The target was peptidase S24 from Sphingomonas.

Target sequence: MGIFHRFRVPAPVSPADARSRLDDLASRDKDASLASLSRMLRRRDGYLATFVRDGAPERLERKDRDLLAAYFRVDPFEFGEARDADAAA

Starting minibinder: NSSSEEEEEIMEIFEMMLEILEKKYDKIDKKIEKVEKALKKDKPENEEEKEYLKEYLAYLKEQESNVLDKMIEVFKEMDKFEKEVAKDQ

Here is the predicted structure of the unmutated complex.
């Protein structure tokens, strides 16, 4: 179908990759922590820590991903594009 | 202390601004979903309508991005204010 259209199709971001990416960005940011970012999302302080360490929730909500992406100036897709849900929609 | 009371009121204003922006984001995101569905599911009846919907979609995506940027700006202003309050202690 088109699986070798460009020879190297960018892999979708998995939930585990999204957790690792967020953890890396937060640890490198001098002003942010997972707790402060959780408050930015208007959630409990432990929300993002639980996501990063325990995988709960398995996927961040779109609004959360969009806000984190805006904060770090990266593509929201890096925080766990809901590929299965987006692909099915 | 009346200074502490003023600081609390300012923080409440920031929270209200964020709530308004979040509601605005949600409304725009729902409109984007509706327009994307219209372009995908029921091919527009004529080329003029299709082009209008594409232009409207681009406008909505830009507005959503602007709202996200404003939310980040408010979060940063809140952080700056809190740090200034801490220095004045």
């Amino acid at each position: 179908m088109g699986i070798f259209h460009r020879f190297r199709v960018p892999a979708p971001v998995s939930p585990a990759d999204a957790r690792s990416r967020l953890d890396d960005l937060a640890s490198r940011d001098k002003d942010a922590s997972l707790a402060s970012l959780s408050r930015m999302l208007r959630r409990r302080d432990g929300y993002l820590a639980t996501f990063v360490r325990d995988g709960a929730p398995e996927r961040l909500e779109r609004k959360d991903r969009d806000l984190l992406a805006a904060y770090f100036r990266v593509d929201p897709f890096e925080f766990g594009e809901a590929r299965d849900a987006d692909a099915a929609a | 202390n009346s200074s502490s009371e003023e600081e609390e009121e300012i923080m409440e204003i920031f929270e209200m601004m964020l709530e308004i922006l979040e509601k605005k984001y949600d409304k725009i995101d729902k409109k984007i979903e509706k327009v994307e569905k219209a372009l995908k599911k029921d091919k527009p009846e004529n080329e003029e309508e299709k082009e209008y919907l594409k232009e409207y979609l681009a406008y909505l995506k830009e507005q959503e991005s602007n709202v996200l940027d404003k939310m980040i700006e408010v979060f940063k202003e809140m952080d700056k204010f809190e740090k200034e309050v801490a220095k004045d202690q």

All structures and outcomes described here were predicted by computation, and none was measured experimentally.

The first trial made two replacements, K40M+L68W. The binder's Lys40, in helix 1, grazed target Ala89, while its Leu68, in helix 2, rested against target Asp66 and Leu67. The variant ranked far lower than the parent sequence and could not be placed reliably on the target. Tryptophan may have been too bulky, but the paired replacements left the cause open.

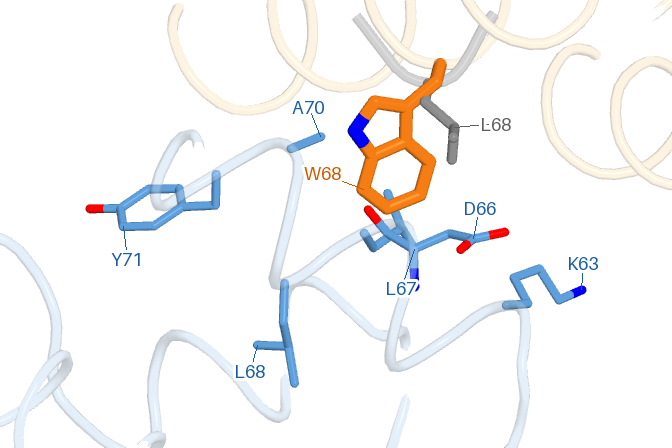
L68W overlaid on the parent's pose near target Asp66 and Leu67, with the old side chain gray, the new one orange and target residues blue. Dashes in these pictures mark polar contacts in a single prediction; a bond that most other predictions lack is treated as absent in the text.

Y25E replaced a helix 1 tyrosine that lay against target Lys63 and hydrogen-bonded to target Asp66. It ranked lower. The glutamate only brushed Lys63, and binder Asp26 lost its salt bridge to that lysine, although binder Ile72 gained contact with target Leu67. Glutamate probably could not supply the ring's broad surface or its hydrogen-bond donor.

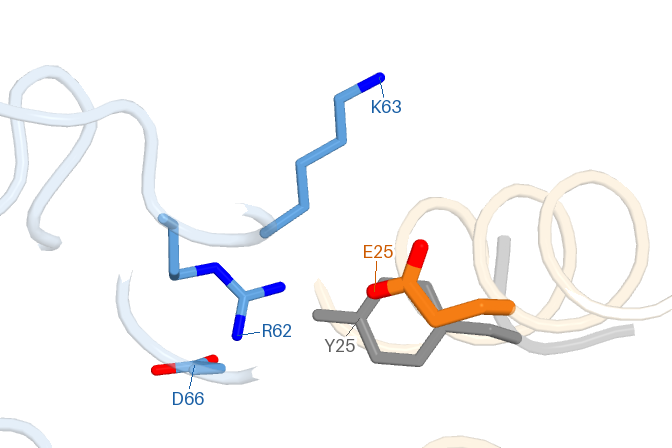
Y25E beside target Arg62, Lys63 and Asp66.

E15D+Y25E combined that tyrosine replacement with a shortening of binder Glu15, which formed a salt bridge from helix 1 to target Arg42. The pair ranked far lower. Asp15 kept the bridge and added a backbone hydrogen bond, while Glu25 sat near the like charge of target Asp66. Repulsion may have contributed, but the contacts did not clearly explain the steeper fall.

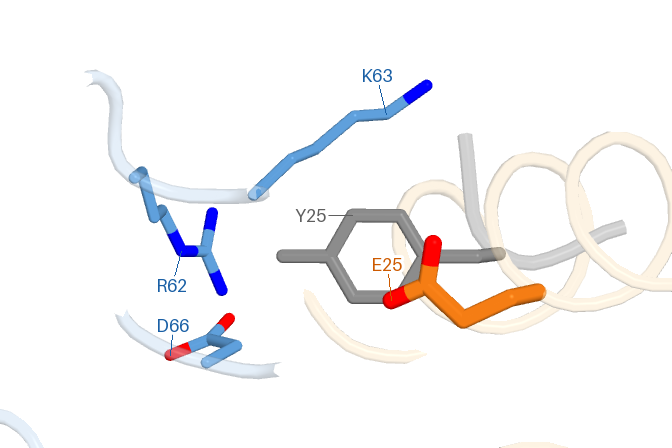
Y25E, from the paired replacement, near target Arg62, Lys63 and Asp66.

L68H altered only the binder leucine that met target Asp66 and Leu67. The design ranked far lower, and no dependable binding arrangement emerged. A rigid, polar ring was presumably a poor substitute for an aliphatic side chain against the target's leucine.

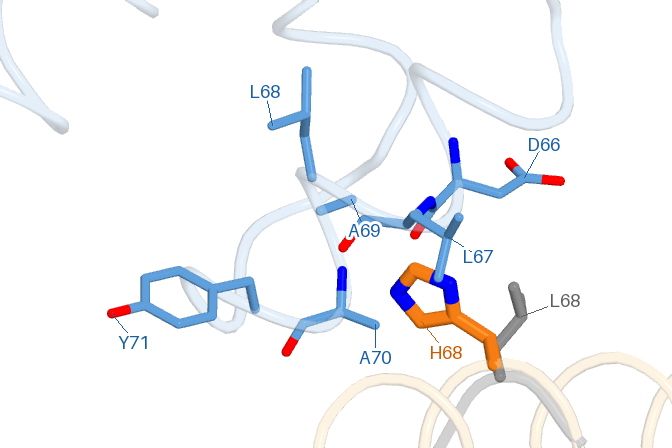
L68H overlaid on the parent's pose near target Asp66, Leu67 and Ala70.

L68M put a flexible hydrophobic chain at the same site, and it ranked lower. Methionine still reached target Asp66 and Leu67. Together with the ring replacements, this suggested that leucine's compact, branched shape mattered as well as its hydrophobicity.

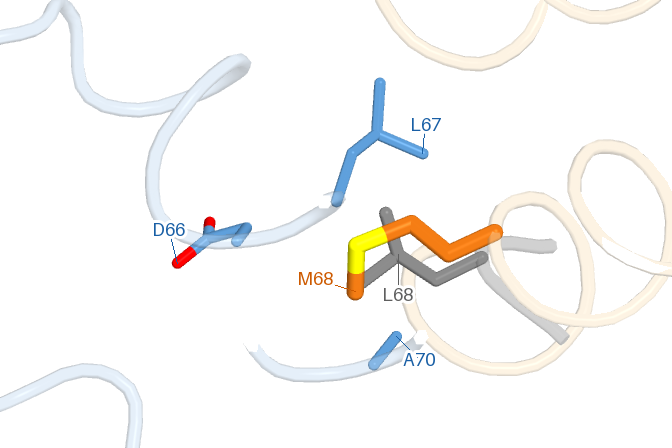
L68M with target Asp66, Leu67 and Ala70.

L18M changed a helix 1 leucine that made only glancing contact with target Arg42. This variant ranked higher and became the parent sequence. Met18 lightly touched both Arg42 and target Met40. Its longer reach may have helped fill the edge of the interface, though such faint contacts explained little.

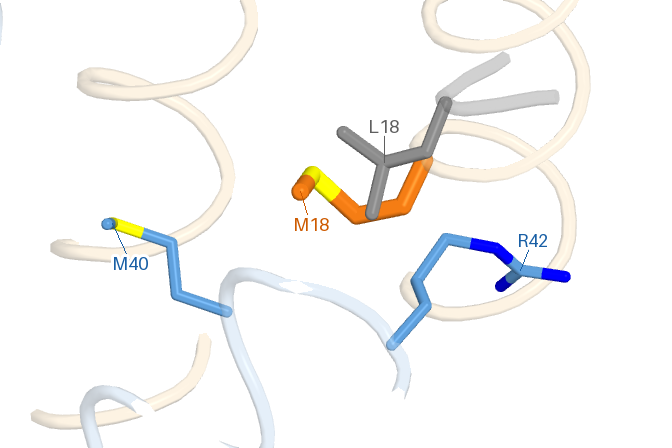
L18M near target Met40 and Arg42.

The next trial was D29E+I72V. Binder Asp29, in helix 1, formed salt bridges with target Arg62 and Arg83, and binder Ile72, in helix 2, had contacted target Met40, Ala70 and Tyr71. The combination ranked higher, and both replacements were carried forward. Val72 retained Ala70 and Tyr71, while Glu29 lost the bridges and approached the like charge of target Asp66. A smaller residue at 72 may have let the helix settle better, but the contacts showed no obvious gain and neither replacement could be credited separately.

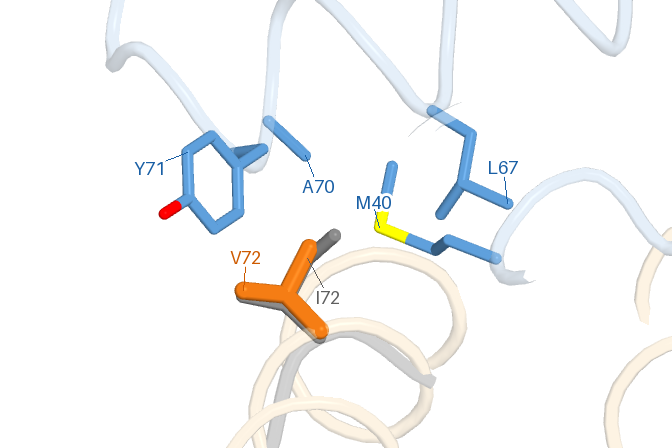
I72V among target Met40, Leu67, Ala70 and Tyr71.

V72L enlarged the binder valine lying against target Ala70 and Tyr71. The result ranked far lower, even though leucine met the same residues. Since isoleucine had been accommodated earlier, shape seemed a likelier cause than size: valine and isoleucine branch right beside the backbone, whereas leucine branches farther out.

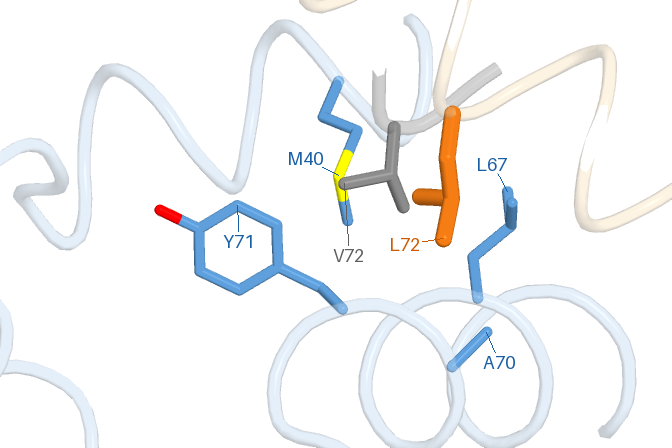
V72L among target Met40, Leu67, Ala70 and Tyr71.

Y25H exchanged the binder tyrosine, which contacted target Lys63 and Asp66 and hydrogen-bonded to the latter, for a smaller ring. It ranked lower. Histidine stayed against Lys63 but lost Asp66, probably because it could not reach as far as the tyrosine hydroxyl.

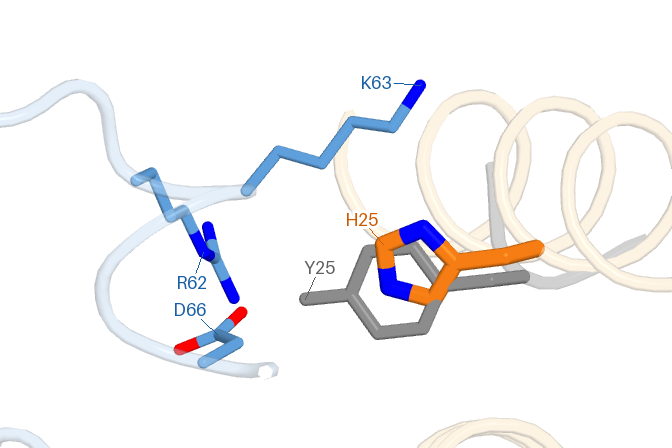
Y25H beside target Arg62, Lys63 and Asp66.

With V72M, an unbranched chain took the valine's place by target Ala70 and Tyr71. This design ranked far lower, and its position on the target was uncertain. The result fitted the idea of a tight site suited to β-branched side chains.

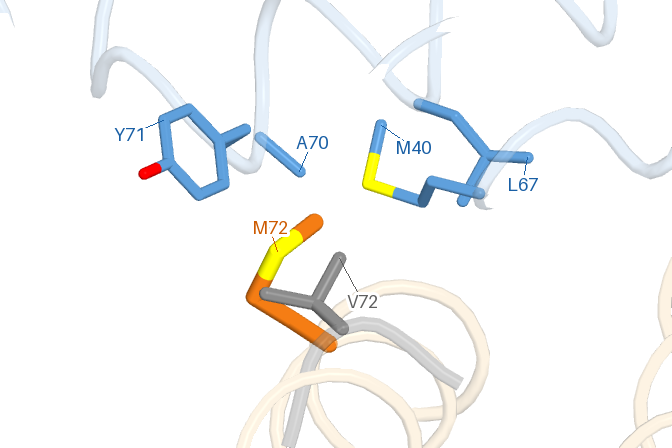
V72M with target Met40, Leu67, Ala70 and Tyr71.

E33W replaced a helix 1 glutamate that had no persistent contact with the target. The ranking was about level, and the parent sequence was kept. Tryptophan found no lasting partner either, so the position appeared to lie outside the interface.

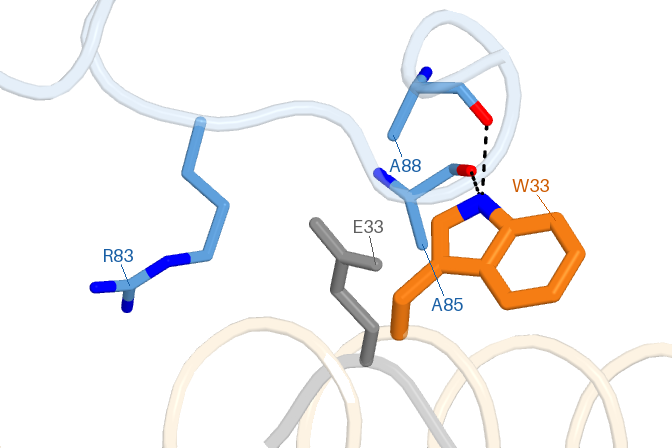
E33W with target Arg83, Ala85 and Ala88.

E64Y+F75K changed two residues of binder helix 2. Glu64 sat near the like-charged target Asp66, and Phe75 lay across target Ser36, Met40 and Tyr71. The variant ranked far lower. The binder shifted, with Tyr64 touching target Arg6 and hydrogen-bonding to Asp66, while binder Tyr25 lost its own bond to Asp66. Lys75 kept the phenylalanine's neighbors, added target Leu37 and hydrogen-bonded to Ser36. Placing a charge on this largely hydrophobic patch may have been costly, but either replacement could have been responsible.

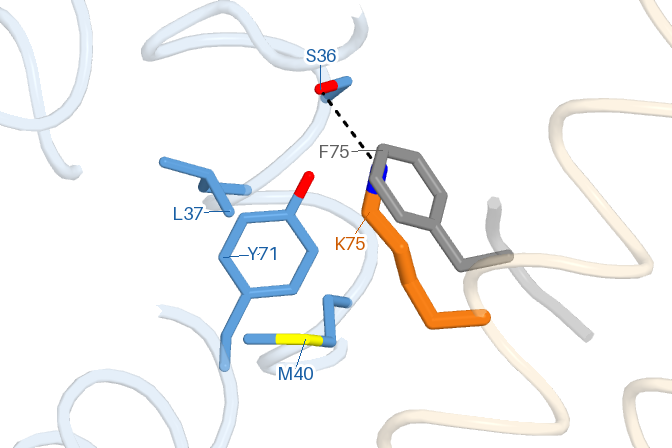
F75K among target Ser36, Leu37, Met40 and Tyr71.

K76F substituted an aromatic ring for the helix 2 lysine that leaned on target Tyr71. It ranked lower. Phe76 touched target Ala32 and Met40 as well as Tyr71, but binder Phe75 lost Tyr71. Binder Asp26 also lost its bridge to target Lys63, and binder Lys83 its hydrogen bond to the backbone of target Asp31. The new ring seemed to gain contacts by displacing its neighbor.

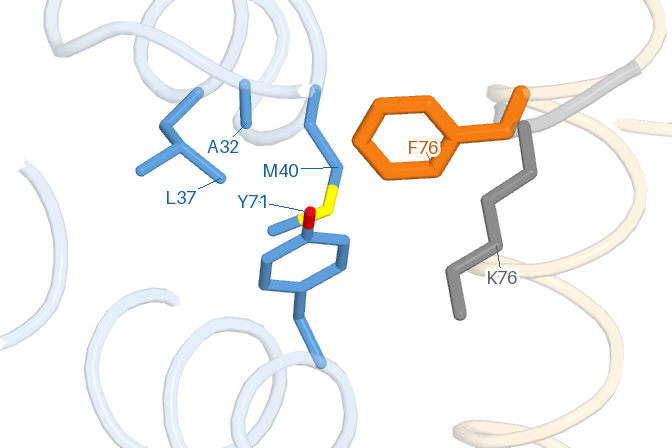
K76F with target Ala32, Leu37, Met40 and Tyr71.

E22A trimmed a helix 1 glutamate that formed salt bridges with target Arg42 and Lys63. The ranking was essentially unchanged, and the replacement was not retained. Alanine scarcely reached either residue, while binder Glu19 moved against Arg42 and binder Lys83 paired with target Asp31. The lost bridges may have been worth little in water, or the new contacts may have compensated.

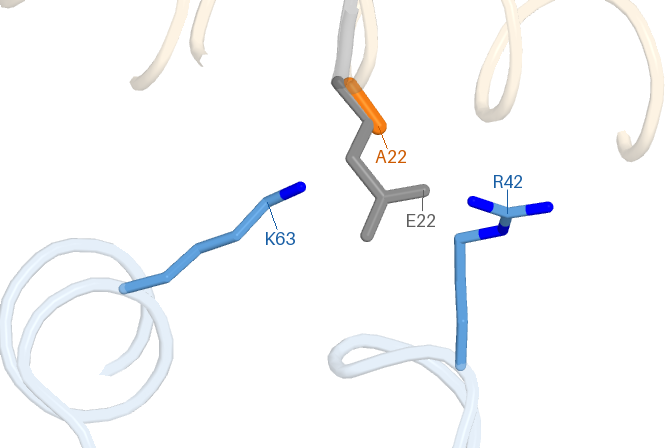
E22A near target Arg42 and Lys63.

D26W replaced the binder aspartate that paired with target Lys63. This variant ranked about the same and was not adopted. Tryptophan lay against the lysine, and binder Met18, Glu19 and Glu82 gained contacts with target Met40, Arg42 and Arg39, respectively. These interactions plausibly offset the missing salt bridge.

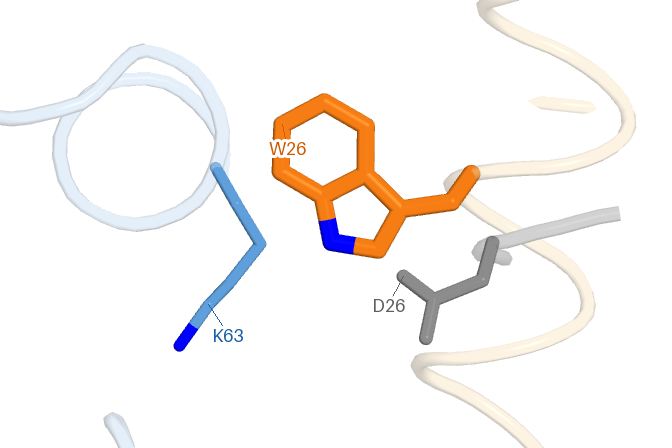
D26W beside target Lys63.

Y25E was then tried in the current parent sequence, where the tyrosine still met target Lys63 and hydrogen-bonded to target Asp66. It ranked lower here too. Glu25 lost those interactions and brought a negative charge near Asp66, again suggesting that the site needed a long, neutral hydrogen-bond donor.

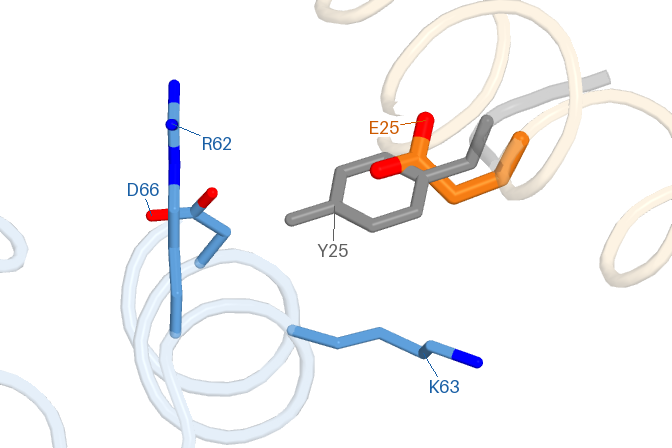
Y25E with target Arg62, Lys63 and Asp66.

F75Y added a hydroxyl to the binder ring covering target Ser36, Met40 and Tyr71. It ranked on a par with the parent sequence, which was kept. Tyrosine preserved those contacts and hydrogen-bonded to Ser36, a gain perhaps cancelled by the cost of stripping water from the hydroxyl.

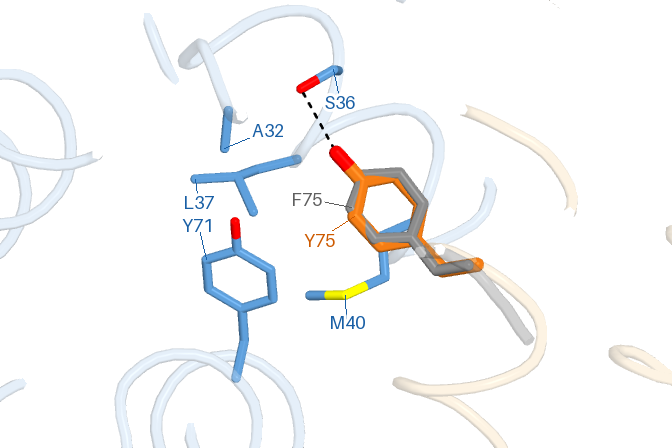
F75Y among target Ser36, Met40 and Tyr71.

The best design overall carried L18M+D29E+I72V. It ranked far higher than the starting minibinder, and its interface was predicted with confidence.

Final sequence: NSSSEEEEEIMEIFEMMMEILEKKYDKIEKKIEKVEKALKKDKPENEEEKEYLKEYLAYLKEQESNVLDKMVEVFKEMDKFEKEVAKDQ

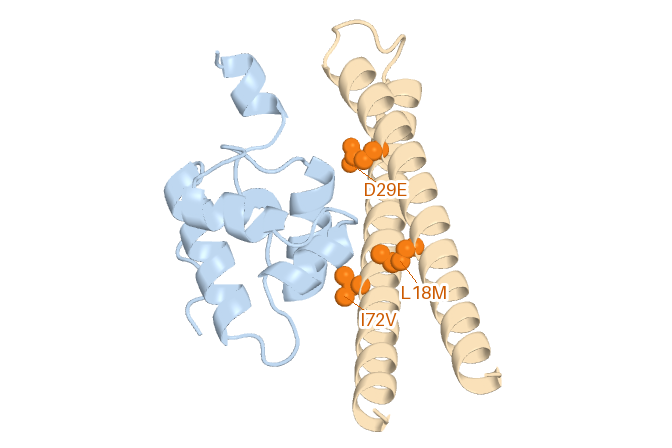
The final complex, with the target pale blue, the binder pale orange and the side chains that differ from the start as orange spheres.

The predictions favored a closely fitted hydrophobic face on binder helix 2: leucine at 68 against target Asp66 and Leu67, a β-branched residue at 72 (valine in the best design) against target Ala70 and Tyr71, and phenylalanine or tyrosine at 75 over target Ser36, Met40 and Tyr71. Binder Met71, never varied, also met target Leu67, and lysine was preferred to phenylalanine at 76. On helix 1, they favored tyrosine at 25, spanning target Lys63 and Asp66, and methionine at 18, while the salt bridges from binder positions 22 and 26 were individually replaceable. The choices to avoid, by these predictions, were rings or methionine at binder position 68, leucine or methionine at 72, glutamate or histidine at 25, and the pairing of Tyr64 with Lys75.